User: The target is General stress protein FMN-binding split barrel domain-containing protein, from TACK group. The binder is a 90-residue minibinder.
Target sequence: MRLFYDLLMFIKKGSAELFMKKLDGMQEAFKTSKQVFLKTMTPDGESHMRPMTNFNESPYEEMWFPSFKDTRKIKEIEANNEVVVSFPSSEEGKWYHVVGEARLASWEEVREMWRWWLLEWLPEEDRRPLRYDNPFLDRSIIWVEPREASLKDHK
Starting binder, the first parent sequence: MKEELKEIRELAEKAMGGDPEAFKEFKEKVFAYLPELLGPKKAASFMEIFEAIFEFAEEFPYGDDPEYQEEIRFMLKMILELVIAIEKEQ

Modelled complex:
Amino acid sequence: MRLFYDLLMFIKKGSAELFMKKLDGMQEAFKTSKQVFLKTMTPDGESHMRPMTNFNESPYEEMWFPSFKDTRKIKEIEANNEVVVSFPSSEEGKWYHVVGEARLASWEEVREMWRWWLLEWLPEEDRRPLRYDNPFLDRSIIWVEPREASLKDHK
Amino acid sequence: MKEELKEIRELAEKAMGGDPEAFKEFKEKVFAYLPELLGPKKAASFMEIFEAIFEFAEEFPYGDDPEYQEEIRFMLKMILELVIAIEKEQ
Repeated sequence: MRLFYDLLMFIKKGSAELFMKKLDGMQEAFKTSKQVFLKTMTPDGESHMRPMTNFNESPYEEMWFPSFKDTRKIKEIEANNEVVVSFPSSEEGKWYHVVGEARLASWEEVREMWRWWLLEWLPEEDRRPLRYDNPFLDRSIIWVEPREASLKDHK
Repeated sequence: MKEELKEIRELAEKAMGGDPEAFKEFKEKVFAYLPELLGPKKAASFMEIFEAIFEFAEEFPYGDDPEYQEEIRFMLKMILELVIAIEKEQ
């Protein structure tokens, strides 16, 4: 990875973290949540929520969620990019809600990043790209830039 | 292709189609085969997240919500593709 590229990615990550208000316990609750809920909205004012497998380390940085491409959540994101990521807190009946902006990964990002999610599951010393020959035509990656968070009653 | 991988692929496809016995067998075969491919130390990291995925799928077996089933199918497919990719690296 080029030094300029690494610096640019560092600046991008740091800016979200610098301006987003931190909530007590949210980082730990996120890290222990193997699944989170992703809420998308329709133009008609309805919303739909589903579990997504959580590969991310921090709710204060851009998050990513792999998904099949031809799905309701993808269509809704294309129409309205505001989403909410939610997961339980340590306080019974209360959940963290992270409001963010979604975007869909480019074809090139899907090809590149698909190997990268394997790296996040391994100890750092074992991380390496695994070759994968599937053309990735049936999938996308949802990027979520976090904007603000709150701790609310579940619902 | 190894006979084990062929069997794992066939079980995965049935499990993604909703076959509960194939799901159970797929899980068992993946956990048996992965340490053979990687050795127990490296396999442990994959097995931890795969167990979380399988536990989620077992907790929500009642497919009333199609988007829960969609996530389960997606993750089962990802597990299969990871096993295939790891096997090709050997």
Everything said here about structure or binding comes from computational prediction, not measurement. Where does the Ser45→His/Glu71→Arg/Phe74→Ala/Ala85→Phe variant land relative to the parent sequence?

Model: Far below it, by prediction. In the parent sequence, Glu71 and Phe74 sit on the binder's helix 4. Glu71 lies against the target's Met52 and hydrogen-bonds to Thr53, through both its side chain and its backbone. Phe74 covers the target's Pro66, Ser67 and Phe68. Ser45, on helix 3, and Ala85, on helix 4, make only slight contact. With all four substitutions, the model no longer settles on a way to dock. Losing a large ring and reversing a charge together plausibly costs too much, though the four can't be separated.

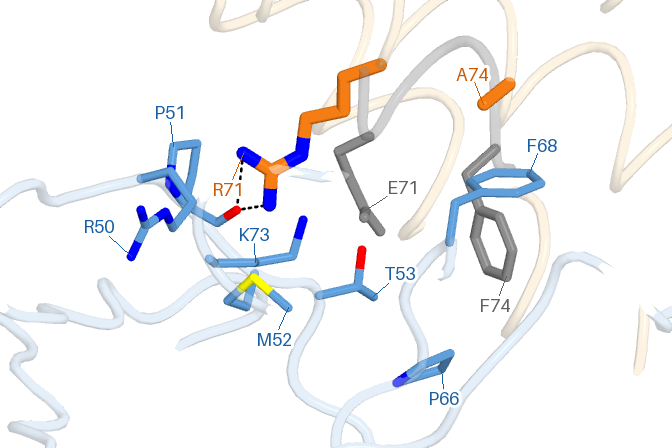
Glu71→Arg and Phe74→Ala near the target's Met52, Thr53, Pro66 and Phe68, with the old side chains in gray, the new ones in orange and the target in blue. Only one of the repeated predictions is pictured each time, with dashes for its possible hydrogen bonds; the text counts only contacts that most of the models share.

User: What does Ala52→Ile/Glu67→Asp do to the binder's affinity for the target?

Model: It raises it, the prediction says, so both substitutions join the parent sequence. On helix 3, residue 52 touches the target's Lys34 before and after, but Ile offers more hydrophobic surface than Ala. At the start of helix 4, Asp67 keeps the contact with Arg50 and the salt bridges to Arg50 and Arg72, so the shorter acid still suits this positive patch. Around them, the binder's Tyr68 and Glu71 now reach Arg50, while Glu71 gives up its hydrogen bonds to Thr53. The larger side chain at 52 may help, but nothing here isolates it.

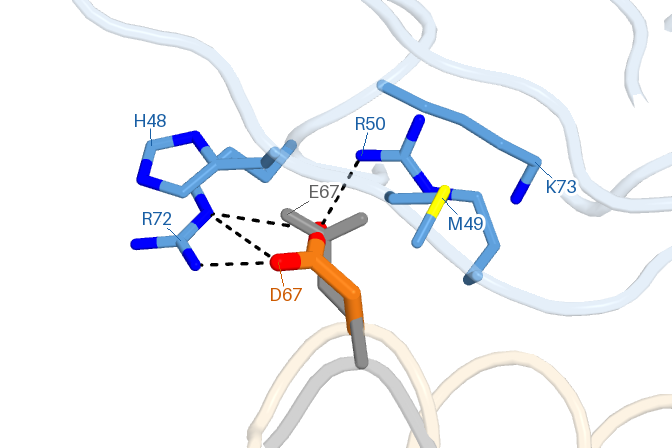
Glu67→Asp beside the target's Arg50 and Arg72.

User: What would you expect if Ile53→Met/Glu70→Tyr/Lys77→Arg/Leu82→Ile were applied to the binder and then tested against the target?

Model: Expect much weaker binding, probably. Ile53 on helix 3 rests on the target's Leu118 and Trp121, and Met53 holds no lasting contact. On helix 4, Leu82 touches Trp116, Leu118 and Leu119, of which Ile82 keeps only Leu118. Tyr70 still meets Thr71 but loses Glu70's hydrogen bond to the backbone of Arg72. Arg77 stays on Phe68, with its positive charge now near the target's Arg139. The shrinking hydrophobic contact around Leu118 is a likely part of the cause.

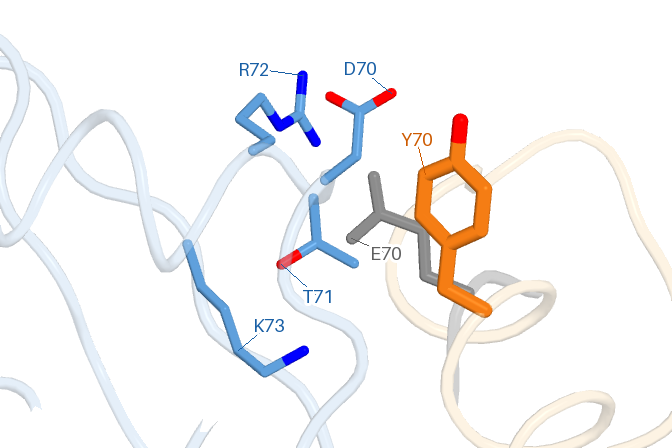
Glu70→Tyr near the target's Thr71, Arg72 and Lys73.

User: Where does the Ile79→Lys/Glu81→Leu variant land relative to the parent sequence?

Model: Far below it, according to the model. Both positions are on helix 4. Glu81 lies against the target's Trp116 and forms a salt bridge with Arg139, while Ile79 only grazes Leu118. After the substitutions, no docked arrangement is predicted with confidence, so the new side chains can't be assigned contacts. Leu can't pair with a positive Arg, which may matter here, but the added Lys could be just as much to blame.

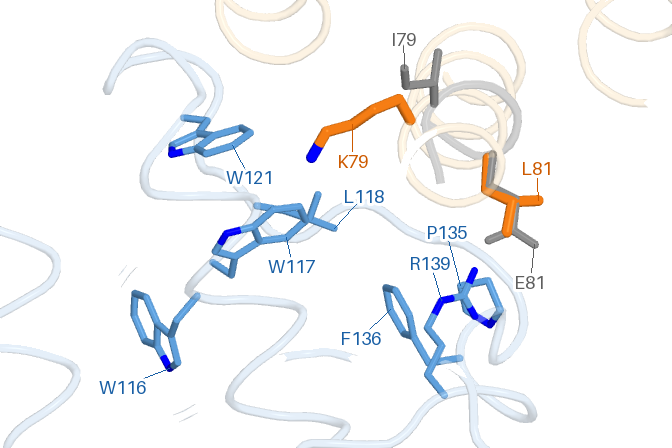
Ile79→Lys and Glu81→Leu near the target's Trp116, Leu118 and Arg139.

User: What does Ser45→Gln/Glu81→Tyr do to the binder's affinity for the target?

Model: It lowers it sharply, by prediction. Tyr81 finds no stable partner, so both the contact with the target's Trp116 and the salt bridge with Arg139 disappear. Gln45, like Ser45 before it, makes only glancing contact, now with Trp121 and Pro123. Elsewhere the binder's Phe74 reaches Arg139 and Lys77 pairs with Asp138, but these gains don't compensate. The lost charge pair is a reasonable suspect, with the change at 45 still in play.

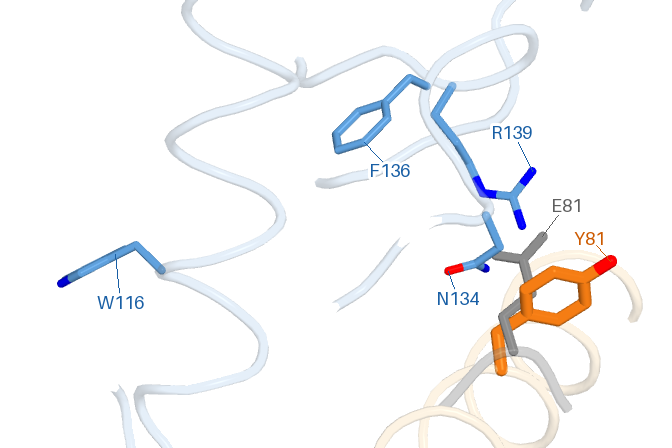
Glu81→Tyr near the target's Trp116 and Arg139.

User: What would you expect if Phe46→Ser/Ile53→Leu were applied to the binder and then tested against the target?

Model: Expect weaker binding, likely. On helix 3, Phe46 covers the target's Leu119 and Leu122, whereas Ser46 merely brushes Trp121. Leu53 stays on Trp121 but leaves Leu118. The whole binder also shifts in the model: its Lys42 gains a salt bridge with Asp126, while Asp67 loses the one with Arg50. A small polar Ser is a poor replacement for an aromatic ring over two Leu residues, which may explain part of the drop.

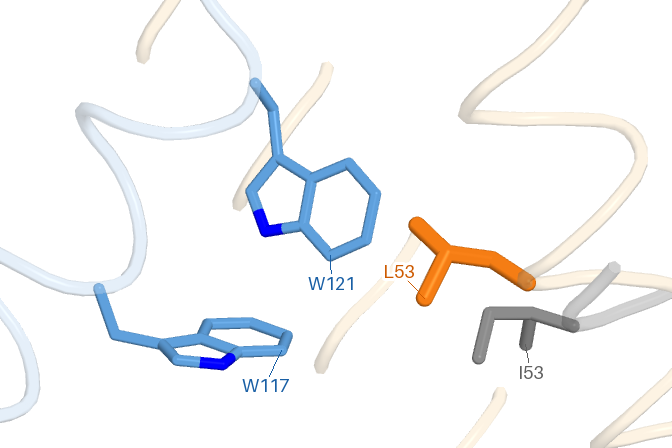
Ile53→Leu near the target's Trp117 and Trp121, with the old binder laid onto the new pose.

User: Where does the Met75→Arg/Leu82→Val variant land relative to the parent sequence?

Model: Above it, by prediction, and both substitutions are carried forward. On helix 4, Met75 hardly engages the target's Thr53, while Arg75 hydrogen-bonds to the backbone of Pro51. Val82 keeps Trp116 and Leu119 but gives up Leu118. Nearby, the binder's Glu81 adds a hydrogen bond to Trp116, and both Glu81 and Ile84 now touch Tyr132. A polar side chain that finds a partner may serve better at 75 than an idle hydrophobic one, though the two substitutions weren't separated.

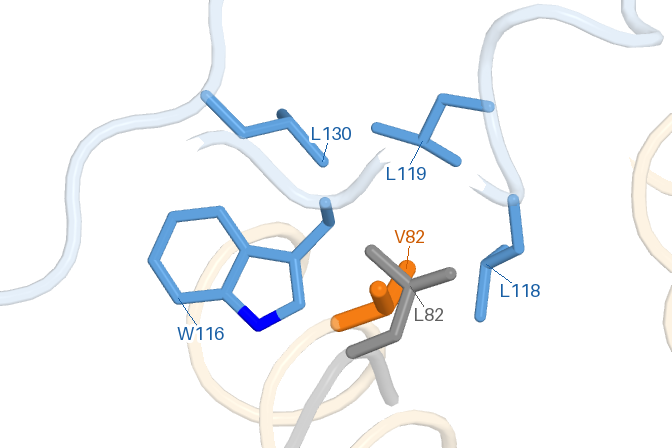
Leu82→Val near the target's Trp116, Leu118 and Leu119.

User: What does Phe50→Tyr/Glu89→Lys do to the binder's affinity for the target?

Model: It lowers it, the model suggests. Near the end of helix 4, Glu89 forms a salt bridge with the target's Arg128. Lys89 instead places a positive charge close to that Arg, and this repulsion is a plausible reason for the loss. On helix 3, Tyr50 moves from Leu118 to Trp121, and its neighbors Phe46 and Ile49 lose their contacts with Leu119 and Leu118. The share owed to each substitution is unknown.

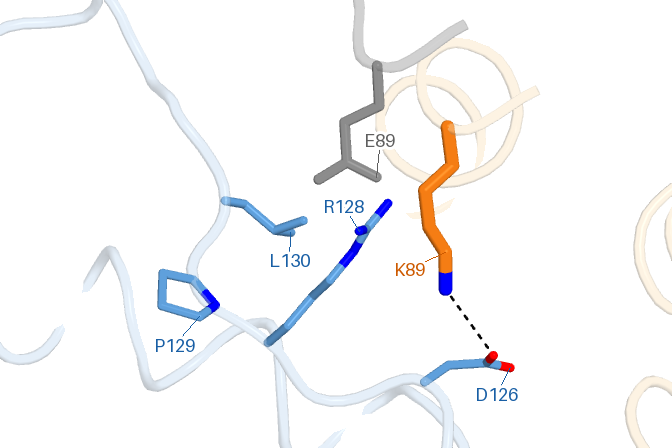
Glu89→Lys near the target's Asp126, Arg128 and Leu130.

User: What would you expect if Phe60→Trp/Glu71→Asn/Phe74→Met/Glu89→Arg were applied to the binder and then tested against the target?

Model: Expect much weaker binding, probably. Glu71 now touches the target's Arg50 and Met52 and pairs with Lys73, but Asn71 only grazes Pro51. Arg89 loses the salt bridge with Arg128. By contrast, Met74 keeps all of Phe74's contacts, with Pro66, Ser67, Phe68 and Trp114, and Trp60, in the loop before helix 4, gains Phe37 and Pro51. The loss of two negative charges facing a positive surface fits the result best, without proving it.

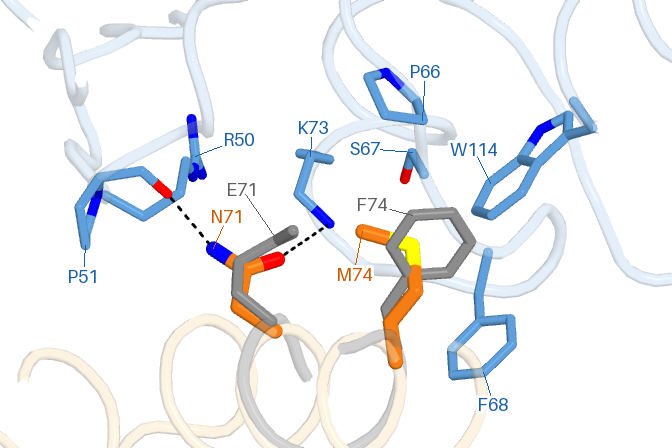
Glu71→Asn and Phe74→Met near the target's Arg50, Pro66, Phe68, Lys73 and Trp114.

User: Where does the Lys42→Leu/Ala85→Glu variant land relative to the parent sequence?

Model: About level with it, by prediction, so the parent sequence stays unchanged. On helix 3, Lys42 has no lasting contact, while Leu42 rests against the target's Asp126. On helix 4, residue 85 trades Leu130 for Tyr132 as Ala becomes Glu, and the binder's Ile84 lets go of Tyr132. These gains and losses may roughly cancel.

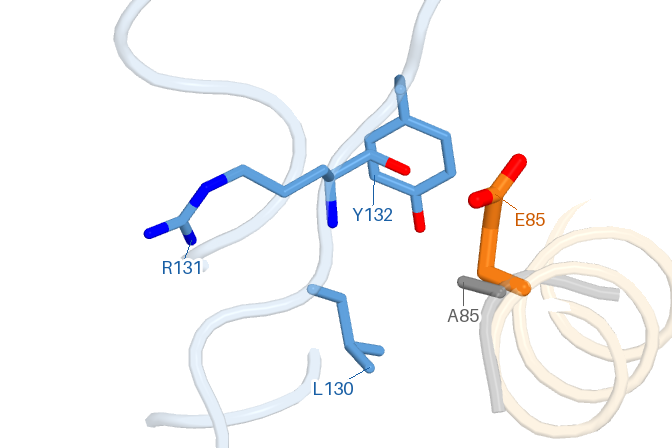
Ala85→Glu near the target's Leu130, Arg131 and Tyr132.

User: What does Tyr68→Trp/Arg75→Leu/Met78→Trp/Glu81→Ile do to the binder's affinity for the target?

Model: It lowers it greatly, according to the prediction. All four positions are on helix 4. Trp68 keeps the target's Arg50 and Pro51 and adds Phe37. Leu75 loses the hydrogen bond to Pro51's backbone, and Ile81 loses the salt bridge with Arg139 along with its links to Trp116. Trp78 exchanges Trp114 and Trp116 for Phe55, Trp117 and Leu118. The binder shifts, and Phe46, Ile49 and Phe50 on helix 3 lose Leu contacts. Replacing polar partners with hydrophobic side chains probably contributes.

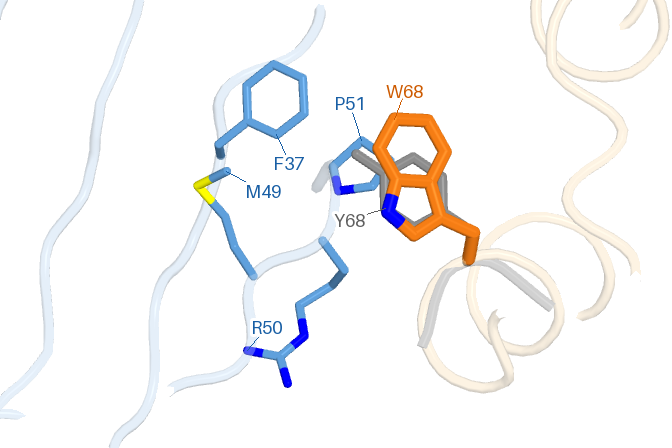
Tyr68→Trp near the target's Phe37, Arg50 and Pro51.

User: What would you expect if Arg75→Lys/Met78→Leu were applied to the binder and then tested against the target?

Model: Expect weaker binding, likely. Lys75 is still positive, but it hydrogen-bonds to the target's Thr53 rather than Pro51's backbone, and it touches Trp117. Leu78 keeps Trp114 and swaps Trp116 for Trp117. Further off, the binder's Ile52 and Phe56 leave Lys34, and Val82 leaves Leu119. Those scattered losses may outweigh the local gains, but the contacts at 75 and 78 alone don't explain the drop.

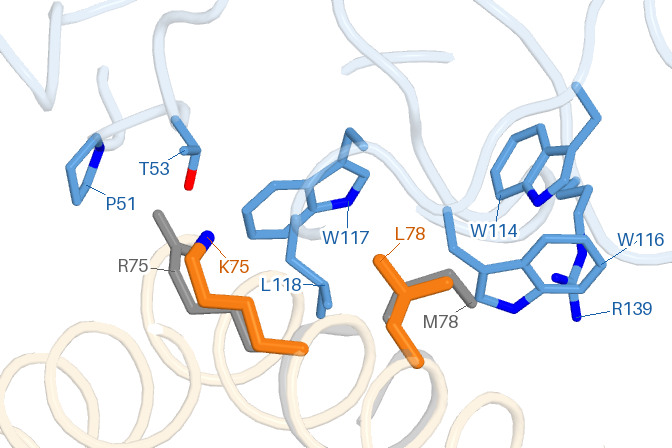
Arg75→Lys and Met78→Leu near the target's Pro51, Thr53, Trp114, Trp116 and Trp117.

User: Where does the Tyr68→Trp/Arg75→Trp variant land relative to the parent sequence?

Model: Far below it, the model predicts. Locally this looks surprising: Trp68 adds the target's Phe37 and a hydrogen bond to Met49's backbone, and Trp75 meets Thr53, Phe55 and Trp117. Yet the binder shifts, and on helix 3 Phe46 loses Leu119 while Ile49 and Phe50 lose Leu118. Two bulky rings may displace the helix from its better position, an inference that fits the shift but can't say which Trp matters more.

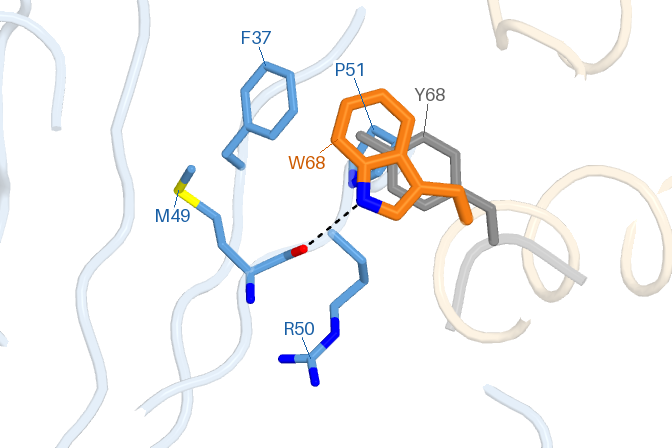
Tyr68→Trp near the target's Phe37, Met49, Arg50 and Pro51.

User: What does Ser45→Asn/Glu70→Asp do to the binder's affinity for the target?

Model: Nothing meaningful; predicted affinity holds steady, and neither substitution is adopted. Asn45 keeps Ser45's hydrogen bond to the target's Asp126 and adds contact with Pro123. Asp70 stays on Thr71 but loses the hydrogen bond to Arg72's backbone. Both replacements preserve the polar character of their positions, which may be why little changes.

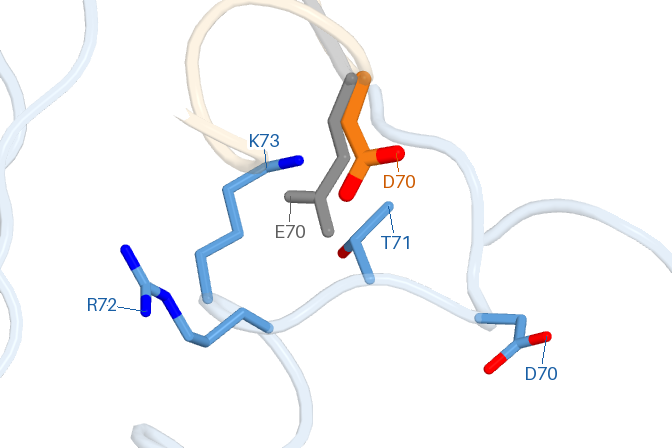
Glu70→Asp near the target's Thr71, Arg72 and Lys73.

User: What would you expect if Ser45→Thr/Arg73→His/Arg75→Lys/Glu89→Ala were applied to the binder and then tested against the target?

Model: Expect weaker binding, probably. Thr45 loses the hydrogen bond to the target's Asp126, Lys75 loses the one to Pro51's backbone and only skims Thr53, and Ala89 can't form the salt bridge with Arg128. Residue 73 on helix 4 barely meets Phe68 either way. Three polar links vanish together, a likely cause that can't be divided among them.

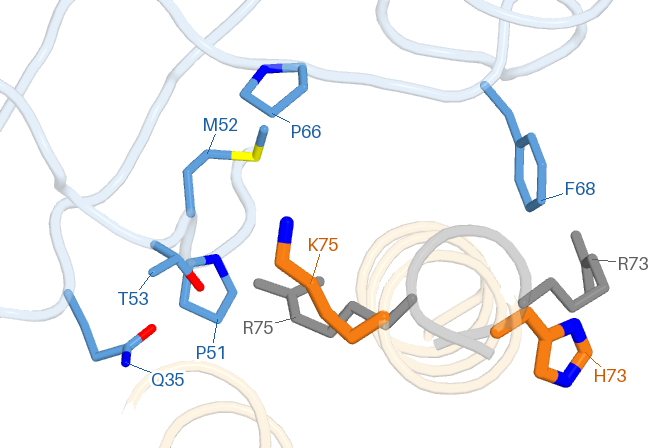
Arg73→His and Arg75→Lys near the target's Pro51, Thr53 and Phe68.

User: Where does the Lys42→Leu/Ile49→Val/Phe56→Leu/Glu70→Asp variant land relative to the parent sequence?

Model: Above it, by prediction, and all four substitutions are kept. Leu42 lies against the target's Asp126 and Arg128, where Lys42 had no steady contact. On helix 3, Val49 retains Leu118, Trp121 and Leu122, and Leu56 retains Lys34 and Gln35, so these smaller side chains give up no partners. Asp70 stays on Thr71. The binder's Glu59 gains a hydrogen bond to Gln35 and Asp65 a salt bridge with Arg72, although Glu71 loses its salt bridge with Lys73. The new contacts plausibly outweigh the losses, with no single substitution earning the credit.

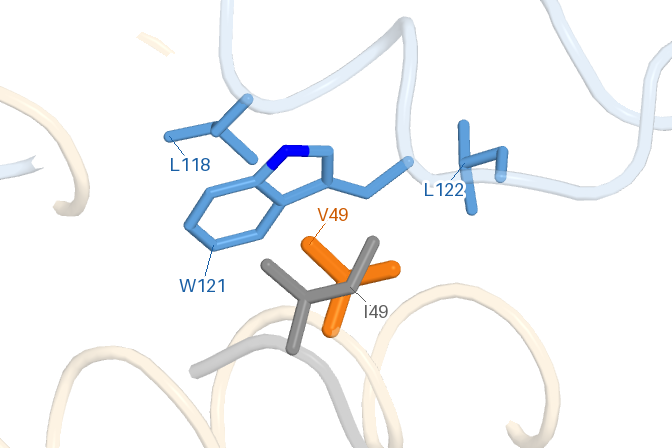
Ile49→Val near the target's Leu118, Trp121 and Leu122.

User: What does Leu42→His/Ser45→Phe/Val49→Thr/Asp65→Asn do to the binder's affinity for the target?

Model: It lowers it, the prediction indicates. His42 loses the target's Asp126 and Arg128, and Thr49 keeps Leu118 and Trp121 but not Leu122. Phe45 still touches Asp126, without the hydrogen bond. In the loop before helix 4, Asn65 lacks the charge to hold Asp65's salt bridge with Arg72. Weaker hydrophobic and charged contacts together may account for the decline.

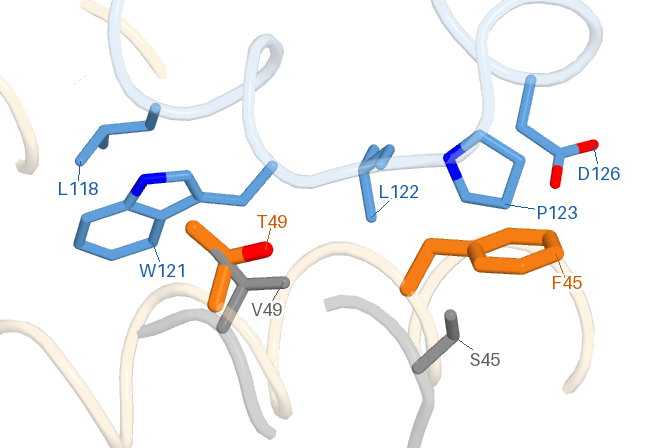
Ser45→Phe and Val49→Thr near the target's Leu118, Trp121, Leu122 and Asp126.

User: Which sequence is predicted best overall, and what does this target want from a binder?

Model: The best is the parent sequence that went into that last comparison. It carries Leu42, Val49, Ile52, Leu56, Asp67, Asp70, Arg75 and Val82, and is predicted to bind far better than the starting binder.
Best binder sequence: MKEELKEIRELAEKAMGGDPEAFKEFKEKVFAYLPELLGPKLAASFMEVFEIIFELAEEFPYGDDPDYQDEIRFRLKMILEVVIAIEKEQ

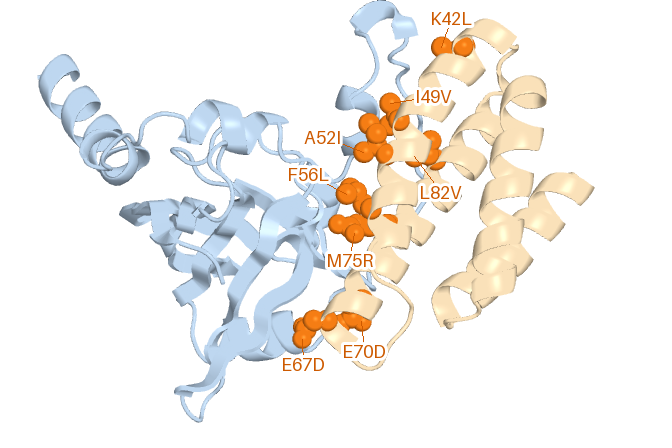
The whole final complex, with the target in pale blue, the binder in pale orange and the side chains that differ from the start as orange spheres.

The predictions favor a hydrophobic face on helix 3. Phe46, Val49, Phe50 and Ile53 meet the target's Leu118, Leu119, Trp121 and Leu122. Ile or Val suits 49, while variants with Ser46, Thr49, or Met or Leu at 53 all fall. Leu42, Ile52 and Leu56 extend this face. At 45, Ser or Asn looks safe, and variants with larger or less suitable side chains there do worse, always in company.

Helix 4 and the loop before it need acids facing the target's positive residues: Asp65 and Asp67 toward Arg72, with Asp67 also meeting Arg50, and Glu81 toward Arg139. Every variant that removes Glu81's charge falls far. Glu71 also seems worth keeping, for Thr53. Position 70 accepts Glu or Asp. Losing the acid at 89 accompanies weaker predictions, but its salt bridge is absent from the final model, so that lesson is less firm.

Arg75 is favored over Lys, Leu or Trp, and Tyr68 over Trp, although the two Trp68 variants also changed 75. Phe74 covers Pro66, Phe68 and Trp114; Met keeps those contacts, so whether a ring is essential remains open. What to avoid, then, is positive charge near Arg128 or Arg139, polar side chains in the Leu and Trp patch, and extra bulk that shifts the helices. Most of these substitutions were combined, so each lesson is a predicted tendency, and whether the binder truly binds is unknown.